# Editing a nanobody against a ribonuclease P protein

The target is the protein component of Leptospirillum ribonuclease P, the enzyme that trims the 5′ ends of precursor tRNAs.

Target sequence: MKAIPLSRSQIQSLIESPGIKFVCPSFVLLCRLSPEQRLSILVGKKLGKAVNRNRIRRRLRESFRQTDGFPSGEYALMGRSPSLTVPFETLLEQMGDACRTLNRMKA

Starting nanobody: EVQLVESGGGLVQAGGSLRLSCVASGITDDLDFMAWYRQPPGNERDWVATILEDDILEADSVKGRFTVSRDNAKNTLYLQMNSLEPEDTATYYCWDLMDDIWGQGTLVTVSS

The predicted pose of the binder on its target:
């Protein structure tokens, strides 16, 4: 497990100028291609108490890790409320769609 | 559907203070991912400050002078602007990062 987080300034820079923004029911993914692989997972307080937010973080991180083909880059992955409750297979499908979209767009 | 409405703008003398409000209406899961931007007359929109969960990030030009806060019970984001300078004259917008929704803006004019 080797996801190095983004610094605060890196997150703001990514928000201002994402290479790609992918939106689905369970999350929003911002990505900018980079030789360094970085991942930050952000879960707002309105999504629940700490135990639920940590569960969302774990589910998002694991679905990202299980998805082959994400190019090297800076990633911000922001949870939405369905990420707590959808079947994990649904989350994997959505993450797979994000990966395919990113690879199609980077060409 | 989230809708954002800014208010609190007006004319103020240099050195003065003003508090802007951004009221979010509708259902939103993302008051923790909000930002303030401003557009000076005849110029492009500039970043002012961002809320990311519990973190607040501020542009260097406003650091120490502007404070962002929120009242979750009222679904309202605030921008407290102190020590205002003529260069702060702009239309101020709030922005919802998750749904990419902008408010209509509120004009702040700082006279010298």
């Amino acid at each position: 497990m080797k996801a190095i987080p983004l610094s605060r300034s890196q997150i703001q820079s990514l928000i201002e100028s994402p290479g790609i923004k992918f939106v689905c029911p369970s999350f929003v993914l911002l990505c900018r291609l980079s030789p360094e692989q970085r991942l930050s997972i952000l879960v707002g307080k309105k999504l629940g108490k700490a135990v639920n937010r940590n569960r969302i973080r774990r589910r998002l991180r694991e679905s990202f890790r299980q998805t082959d083909g994400f190019p090297s880059g800076e990633y911000a992955l922001m949870g939405r409320s369905p990420s707590l409750t959808v079947p994990f297979e649904t989350l994997l499908e959505q993450m797979g769609d994000a990966c395919r979209t990113l690879n199609r767009m980077k060409a | 559907e989230v809708q954002l409405v800014e208010s609190g703008g007006g004319l103020v003398q240099a050195g003065g203070s003003l508090r802007l409000s951004c009221v979010a209406s509708g259902i939103t899961d993302d008051l923790d991912f909000m930002a303030w931007y401003r557009q000076p007359p005849g110029n492009e929109r500039d970043w002012v400050a961002t809320i990311l969960e519990d973190d607040i990030l501020e542009a260097d030009s406003v650091k120490g002078r502007f404070t962002v806060s929120r009242d979750n019970a009222k679904n309202t984001l605030y921008l407290q602007m102190n020590s205002l300078e003529p260069e702060d004259t702009a239309t101020y917008y709030c922005w919802d990062l998750m749904d990419d929704i902008w408010g209509q803006g509120t004009l702040v004019t700082v006279s010298s």

The site combines hydrophobic residues on a helix (I11, I15) and on strands (V28, L42, M78) with positively charged ones, including R8, K21, K45, K46 and R80. The nanobody meets it with its framework and all three binding loops, CDR1 to CDR3. Numbering is sequential along each chain and follows no antibody scheme.

All structures and outcomes here are a structural model's predictions, plausible but untested. Each variant is built from and compared with the template, the best design so far.

## E53W + D55Y

This CDR2 pair is predicted to weaken binding greatly. In the template, E53 forms a salt bridge with target R57 and a hydrogen bond to the backbone of target V43, while D55 rests against target R8. The variant cannot be placed reliably, so lost charge and added bulk are only possible causes.

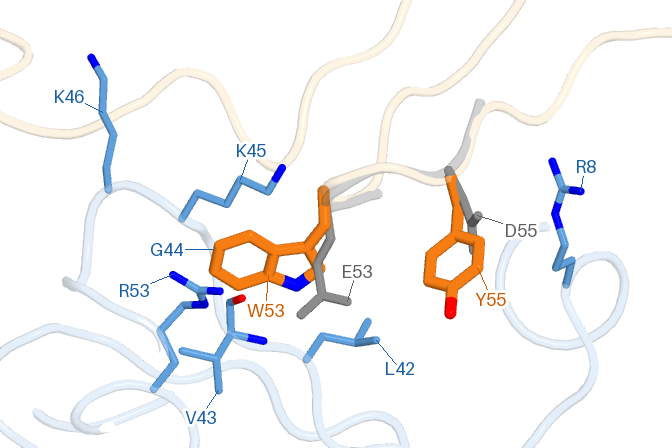
E53W + D55Y laid onto the template's pose near target R8, L42 and V43, with old side chains gray, new ones orange and target residues blue. Dashes in these pictures mark polar contacts in a single prediction; the text follows the consensus of the predictions, so the two can differ.

## L31P + E53R

Predicted binding is reduced. Binder R53 puts a positive charge near target R57, plausibly turning attraction into repulsion. In CDR1, proline gives up L31's faint contact with target K46 and may also constrain the loop.

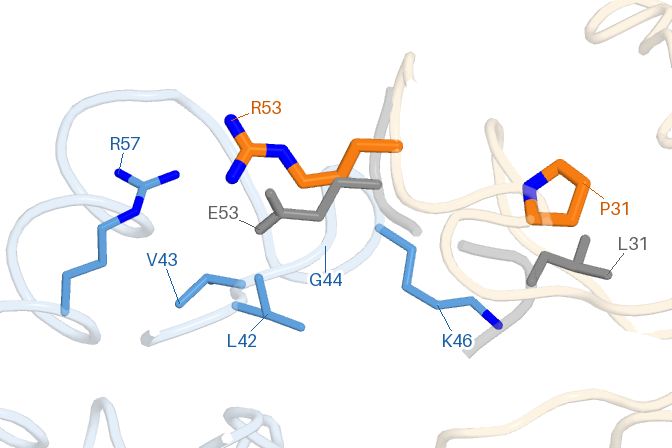
L31P + E53R with target L42, V43, K46 and R57.

## L57Y + D99H

This variant is expected to be a weaker binder. Tyrosine keeps leucine's contacts with target R8 and Q12 and also reaches I11 and I15. However, the CDR3 histidine loses D99's salt bridge to target R80, and binder T50 loses its hydrogen bond to target Q12. Such losses may outweigh the wider packing.

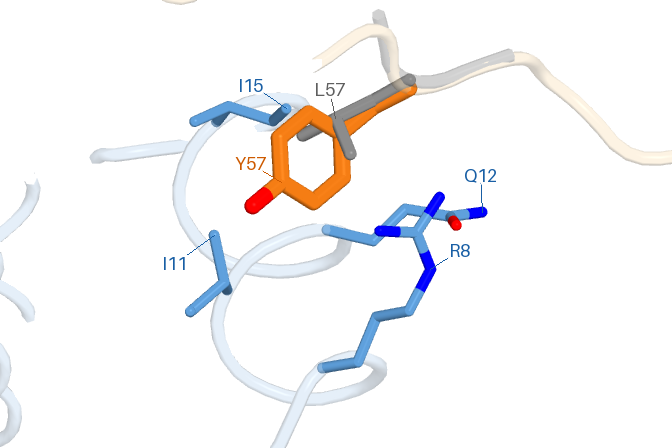
L57Y beside target R8, I11, Q12 and I15, with the old binder laid onto the new pose.

## D29G + D100S

Together, these edits are predicted to be highly damaging. The template's D29 hydrogen-bonds to target S81, and its D100 grazes target K21. No dependable pose emerges, though removing two acids may reduce attraction to this basic site.

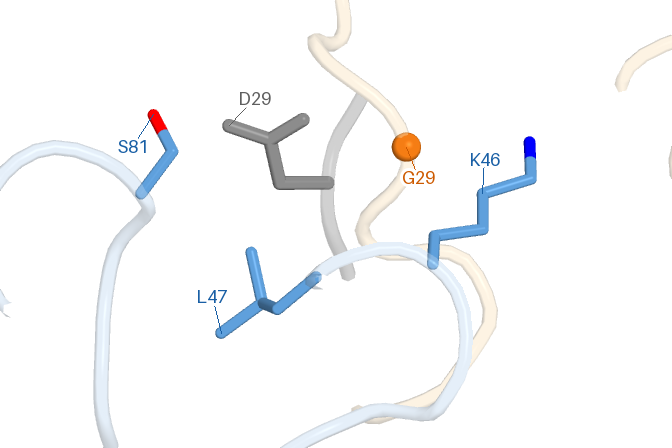
D29G near target K46, L47 and S81.

## E53W + D54L

Predicted binding is sharply reduced. Binder E53 and D54 form salt bridges with target R57 and K45 respectively, which neither replacement can do. That is a plausible cause, but the new pose is too uncertain to confirm it.

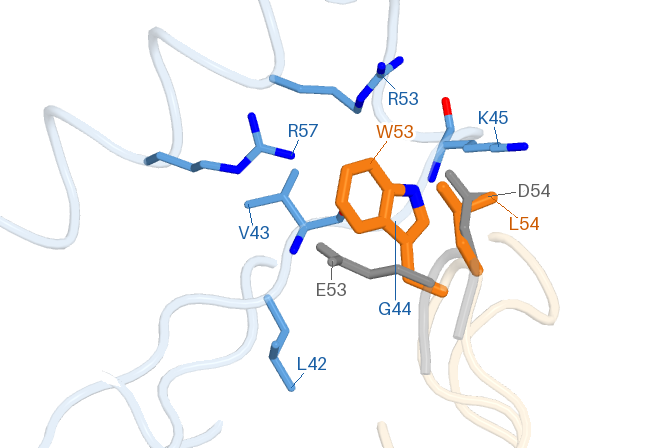
E53W + D54L with target L42, V43, K45 and R57.

## D32G + L57R

A much weaker binder is expected. Glycine removes the side chain that hydrogen-bonds to the backbone of target K45 and K46, while arginine adds positive charge where leucine lay against target R8. Either could hurt, and the model finds no convincing placement.

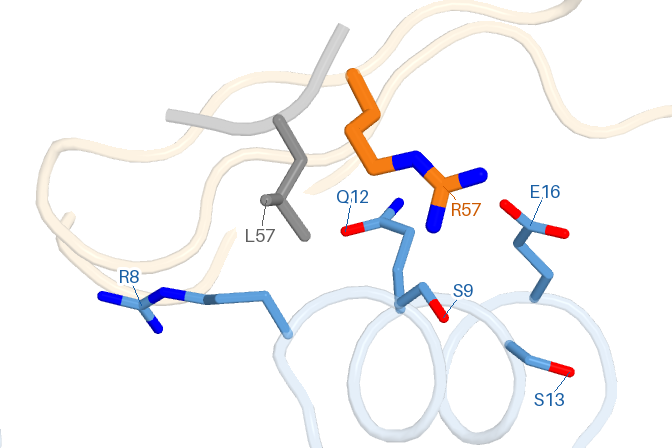
L57R near target R8, Q12 and E16.

## L52Q + L57T

These edits are predicted to weaken binding severely. Binder L52 covers target I11 and I15, and L57 lies along target R8 and Q12. Polar replacements probably suit this helix face less well, although the variant has no trustworthy pose to inspect.

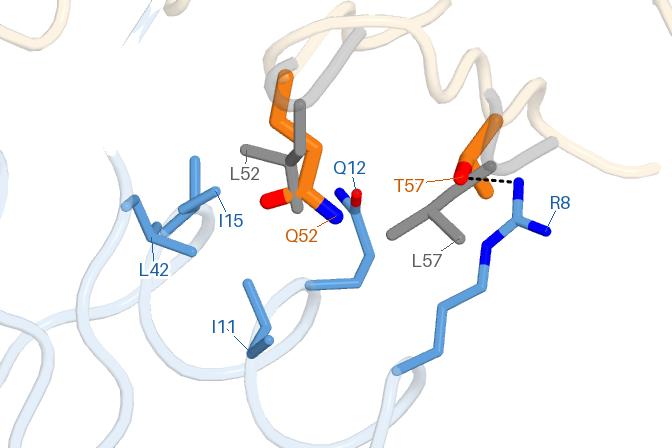
L52Q + L57T with target R8, I11, Q12 and I15.

## F33L + D54G

Predicted binding is essentially unchanged, and the template stays. Where F33 touched target L42, V43, G44 and M78, leucine keeps only G44, and glycine loses the salt bridge to target K45. New contacts elsewhere, including a salt bridge from binder D100 to target K21, may compensate.

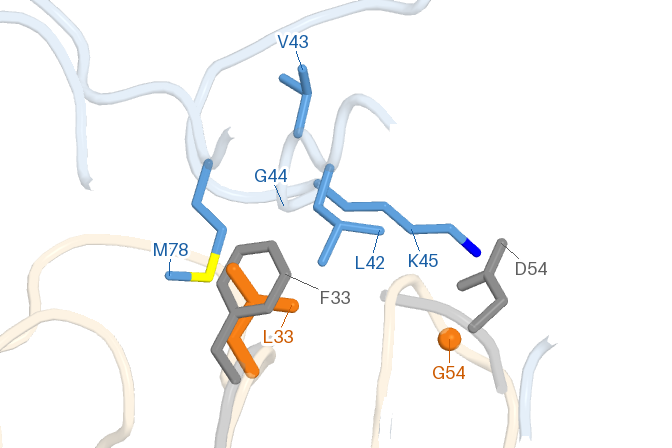
F33L + D54G with target L42, G44, K45 and M78.

## E53L + M98I + D100S

This combination is predicted to strengthen binding and becomes the template. L53 gives up glutamate's polar bonds but extends its packing from target L42 and V43 to G44 and M78, a largely nonpolar patch that should suit leucine. S100 hydrogen-bonds to target K21, while I98 sits more loosely against target V28 and R80 than methionine did.

CDR1 changes partners too: D30 and D32 gain salt bridges to target K46, and T28 gains a hydrogen bond to target R80. No single edit can take the credit.

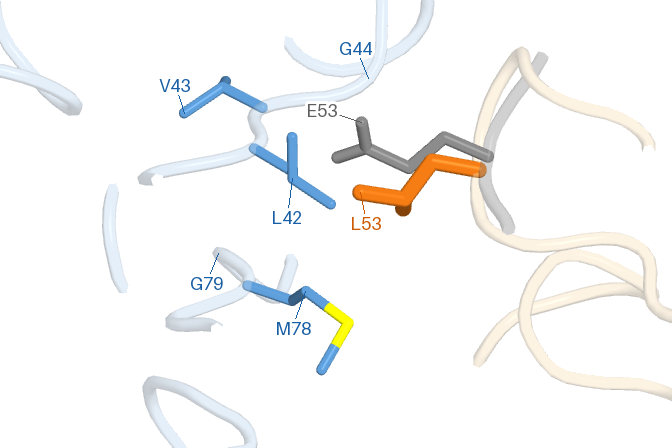
E53L with target L42, V43, G44 and M78, the old binder laid onto the new pose.

## F33N + E58W

The pair is predicted to be very damaging. Like phenylalanine, N33 contacts target M78, but a polar amide is probably a poorer partner for methionine. Binder L53 also loses touch with M78. W58 only brushes target Q12, as glutamate did, leaving its role unclear.

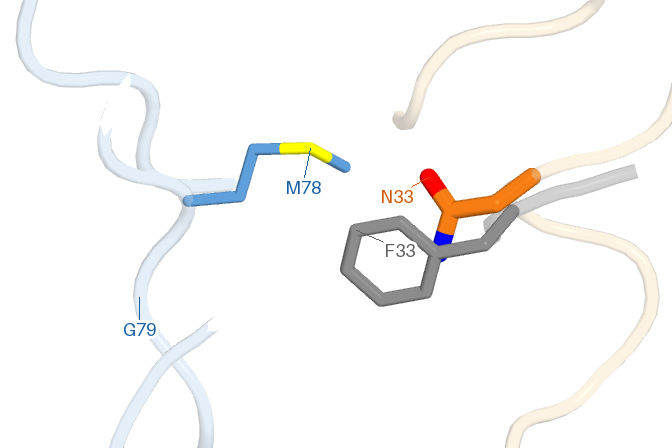
F33N beside target M78 and G79.

## D32G + L52Y

Predicted binding is greatly reduced. Glycine forfeits D32's packing and salt bridge with target K46. Y52 retains leucine's contacts with target I15 and L42 but trades M78 for I11, so the larger ring may fit less well between helix and strands.

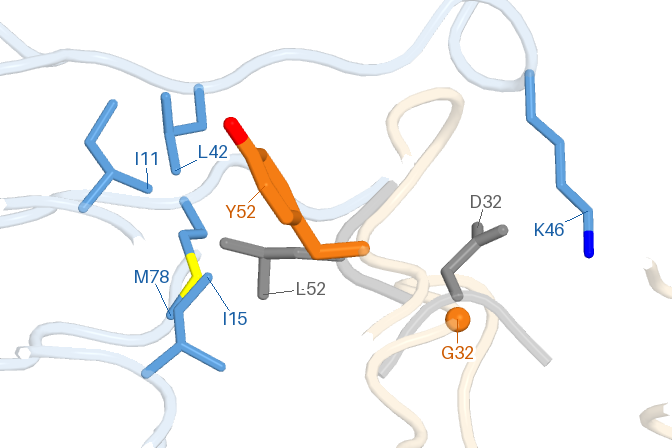
D32G + L52Y with target I11, I15, L42, K46 and M78.

## F33M + D99E

This variant is expected to be a stronger binder, and both edits carry forward. M33 keeps contact with target M78 and adds V28, perhaps because a flexible hydrophobic chain follows the strand surface better than a ring. D99 has no stable partner in the outgoing template, and E99 merely skims target K21.

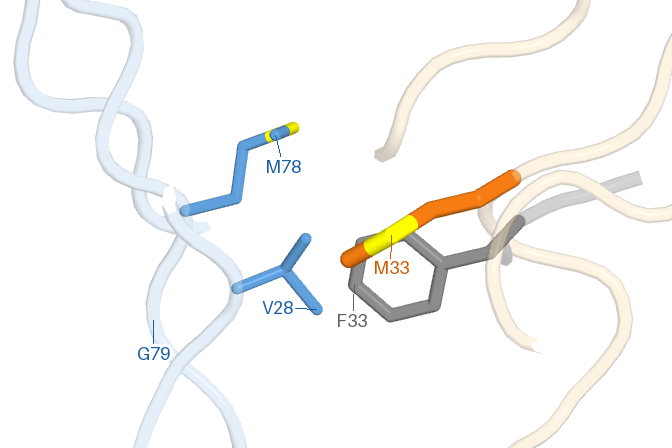
F33M with target V28, M78 and G79.

## D29F + L52Y

These edits are predicted to weaken binding substantially. D29 now forms a salt bridge with target R80, which phenylalanine cannot keep. Y52 again swaps target M78 for I11, and binder W95 leaves target I15. Both L52Y variants also remove a CDR1 acid, so tyrosine's own cost is unresolved.

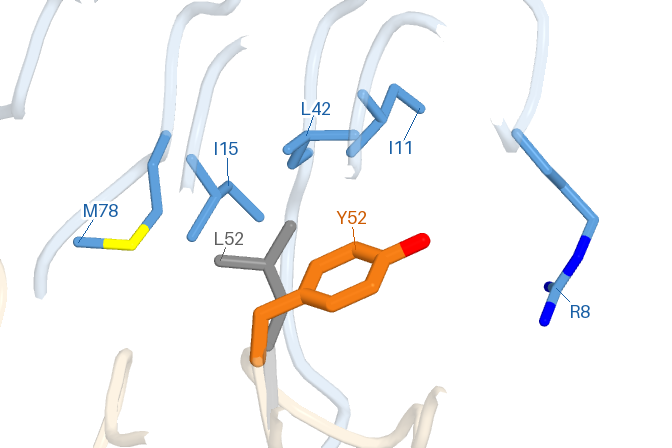
L52Y among target I11, I15, L42 and M78.

## L57W + E58H

Predicted binding is improved, making this the template. W57 keeps leucine's contacts with target R8 and Q12, reaches I11 and hydrogen-bonds to Q12. Binder position 58 has no lasting contact before or after, so broader coverage of the helix is the likelier, though unproven, explanation.

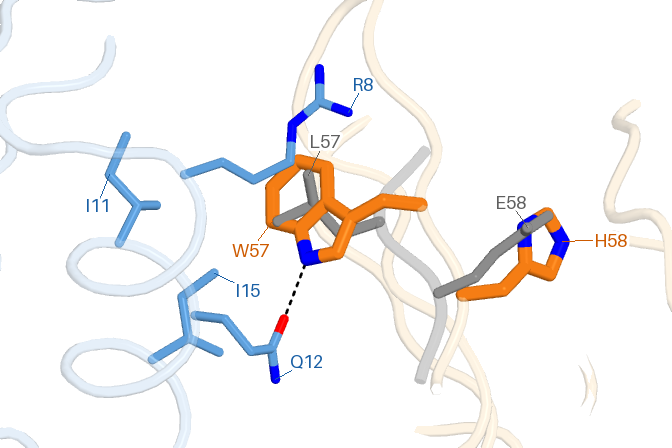
L57W + E58H with target R8, I11, Q12 and I15.

## W57Y + E99S

This pair is predicted to be advantageous and is kept. Y57 drops the hydrogen bond to target Q12 but extends to I15, and the backbone of binder I56 regains a hydrogen bond to target R8. S99, like glutamate, hardly meets target K21. The earlier setback with L57Y + D99H may therefore reflect the histidine or the different template.

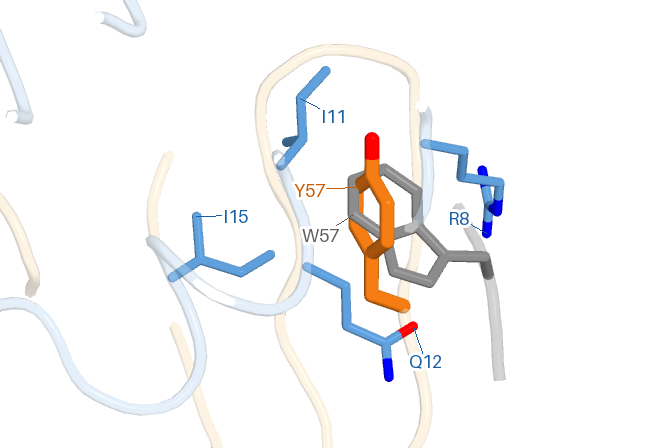
W57Y against target R8, I11, Q12 and I15.

## I56E + I98L

The edits are predicted to be tolerated, with no clear gain, and are not kept. Binder position 56 bonds to target R8 through its backbone, which glutamate preserves. L98 exchanges a backbone hydrogen bond to target K21 for packing against V23 and R80, possibly an even trade.

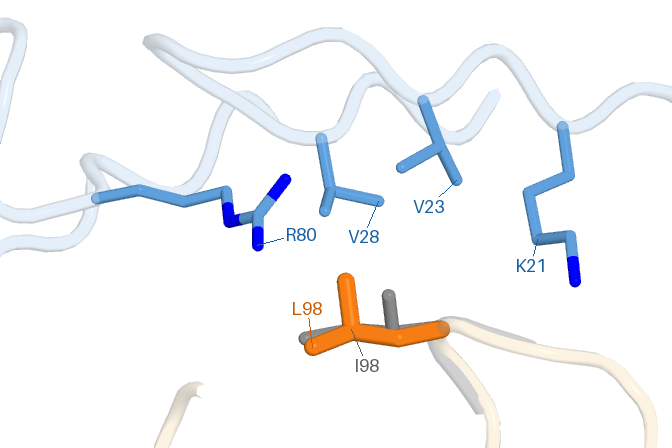
I98L with target K21, V23, V28 and R80.

## T28G + I98L

Here a weaker binder is expected. Glycine removes T28's hydrogen bond to target R80, whereas L98 keeps its backbone bond to target K21 and adds contact with V28 and R80. Since I98L appears tolerated alongside I56E, T28G is the likelier cause.

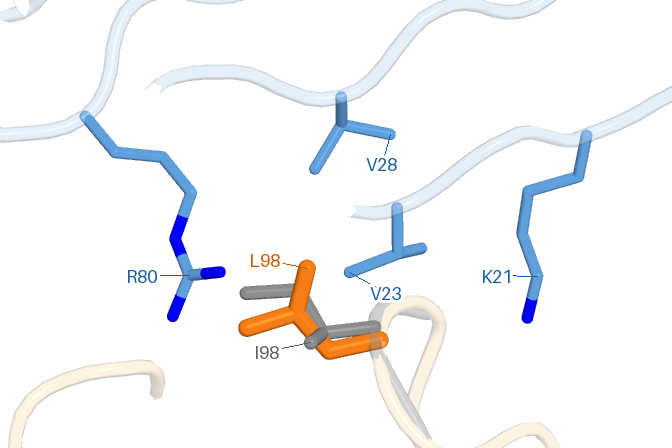
I98L in this variant, near target K21, V23, V28 and R80.

## L53F + D54Y

This aromatic pair is predicted to weaken binding. F53 reaches the same target residues as leucine despite its extra bulk. Y54 stays against target K45 but loses aspartate's hydrogen bond to that residue's backbone and its contact with G44, which may contribute to the decline.

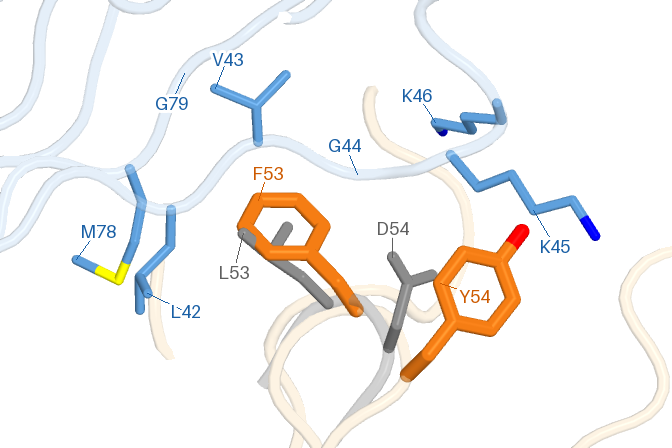
L53F + D54Y with target L42, V43, G44, K45 and M78.

## The final design

The best design overall carries F33M + E53L + L57Y + E58H + M98I + D99S + D100S and is expected to be a much stronger binder than the starting nanobody.

Final sequence: EVQLVESGGGLVQAGGSLRLSCVASGITDDLDMMAWYRQPPGNERDWVATILLDDIYHADSVKGRFTVSRDNAKNTLYLQMNSLEPEDTATYYCWDLISSIWGQGTLVTVSS

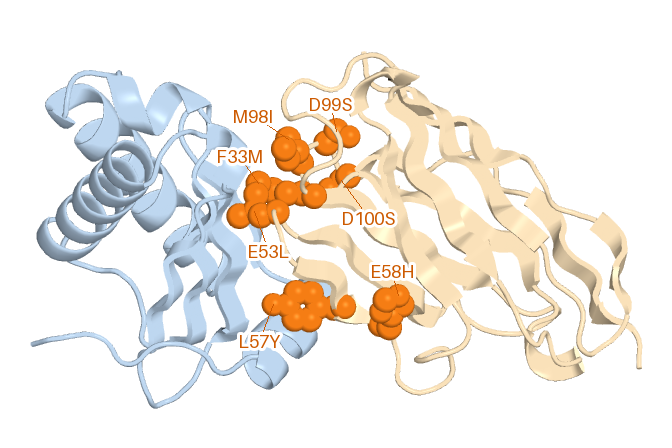
The whole final complex, with the target pale blue, the binder pale orange and side chains that differ from the start as orange spheres.

## What this target wants from a binder

The predictions favor hydrophobic contacts bordered by acidic and polar ones. Because every variant combines edits, preferences at single positions are inferences.

Over target V28, L42 and M78, they favor flexible, nonpolar side chains: methionine at binder position 33 and leucine at 52 and 53. Along the target helix from R8 to I15, they favor an aromatic at binder position 57, with tyrosine in the best design and W47 and T50 alongside.

At the border, binder D29 pairs with target R80, and D30 and D32 with target K46. Binder T28 hydrogen-bonds to target R80, and D54 to the backbone of target K45, although glycine at 54 appears tolerated in one pairing. CDR3 holds target K21 through S100 and the backbones of L97 and I98.

The predictions disfavor variants that remove the acids at binder positions 29 or 32 or the hydroxyl at 28, put polar amides at 33 or 52, or place aromatic rings at 52 or 53. They also argue against arginine at 53 or 57, where the target already presents positive charge.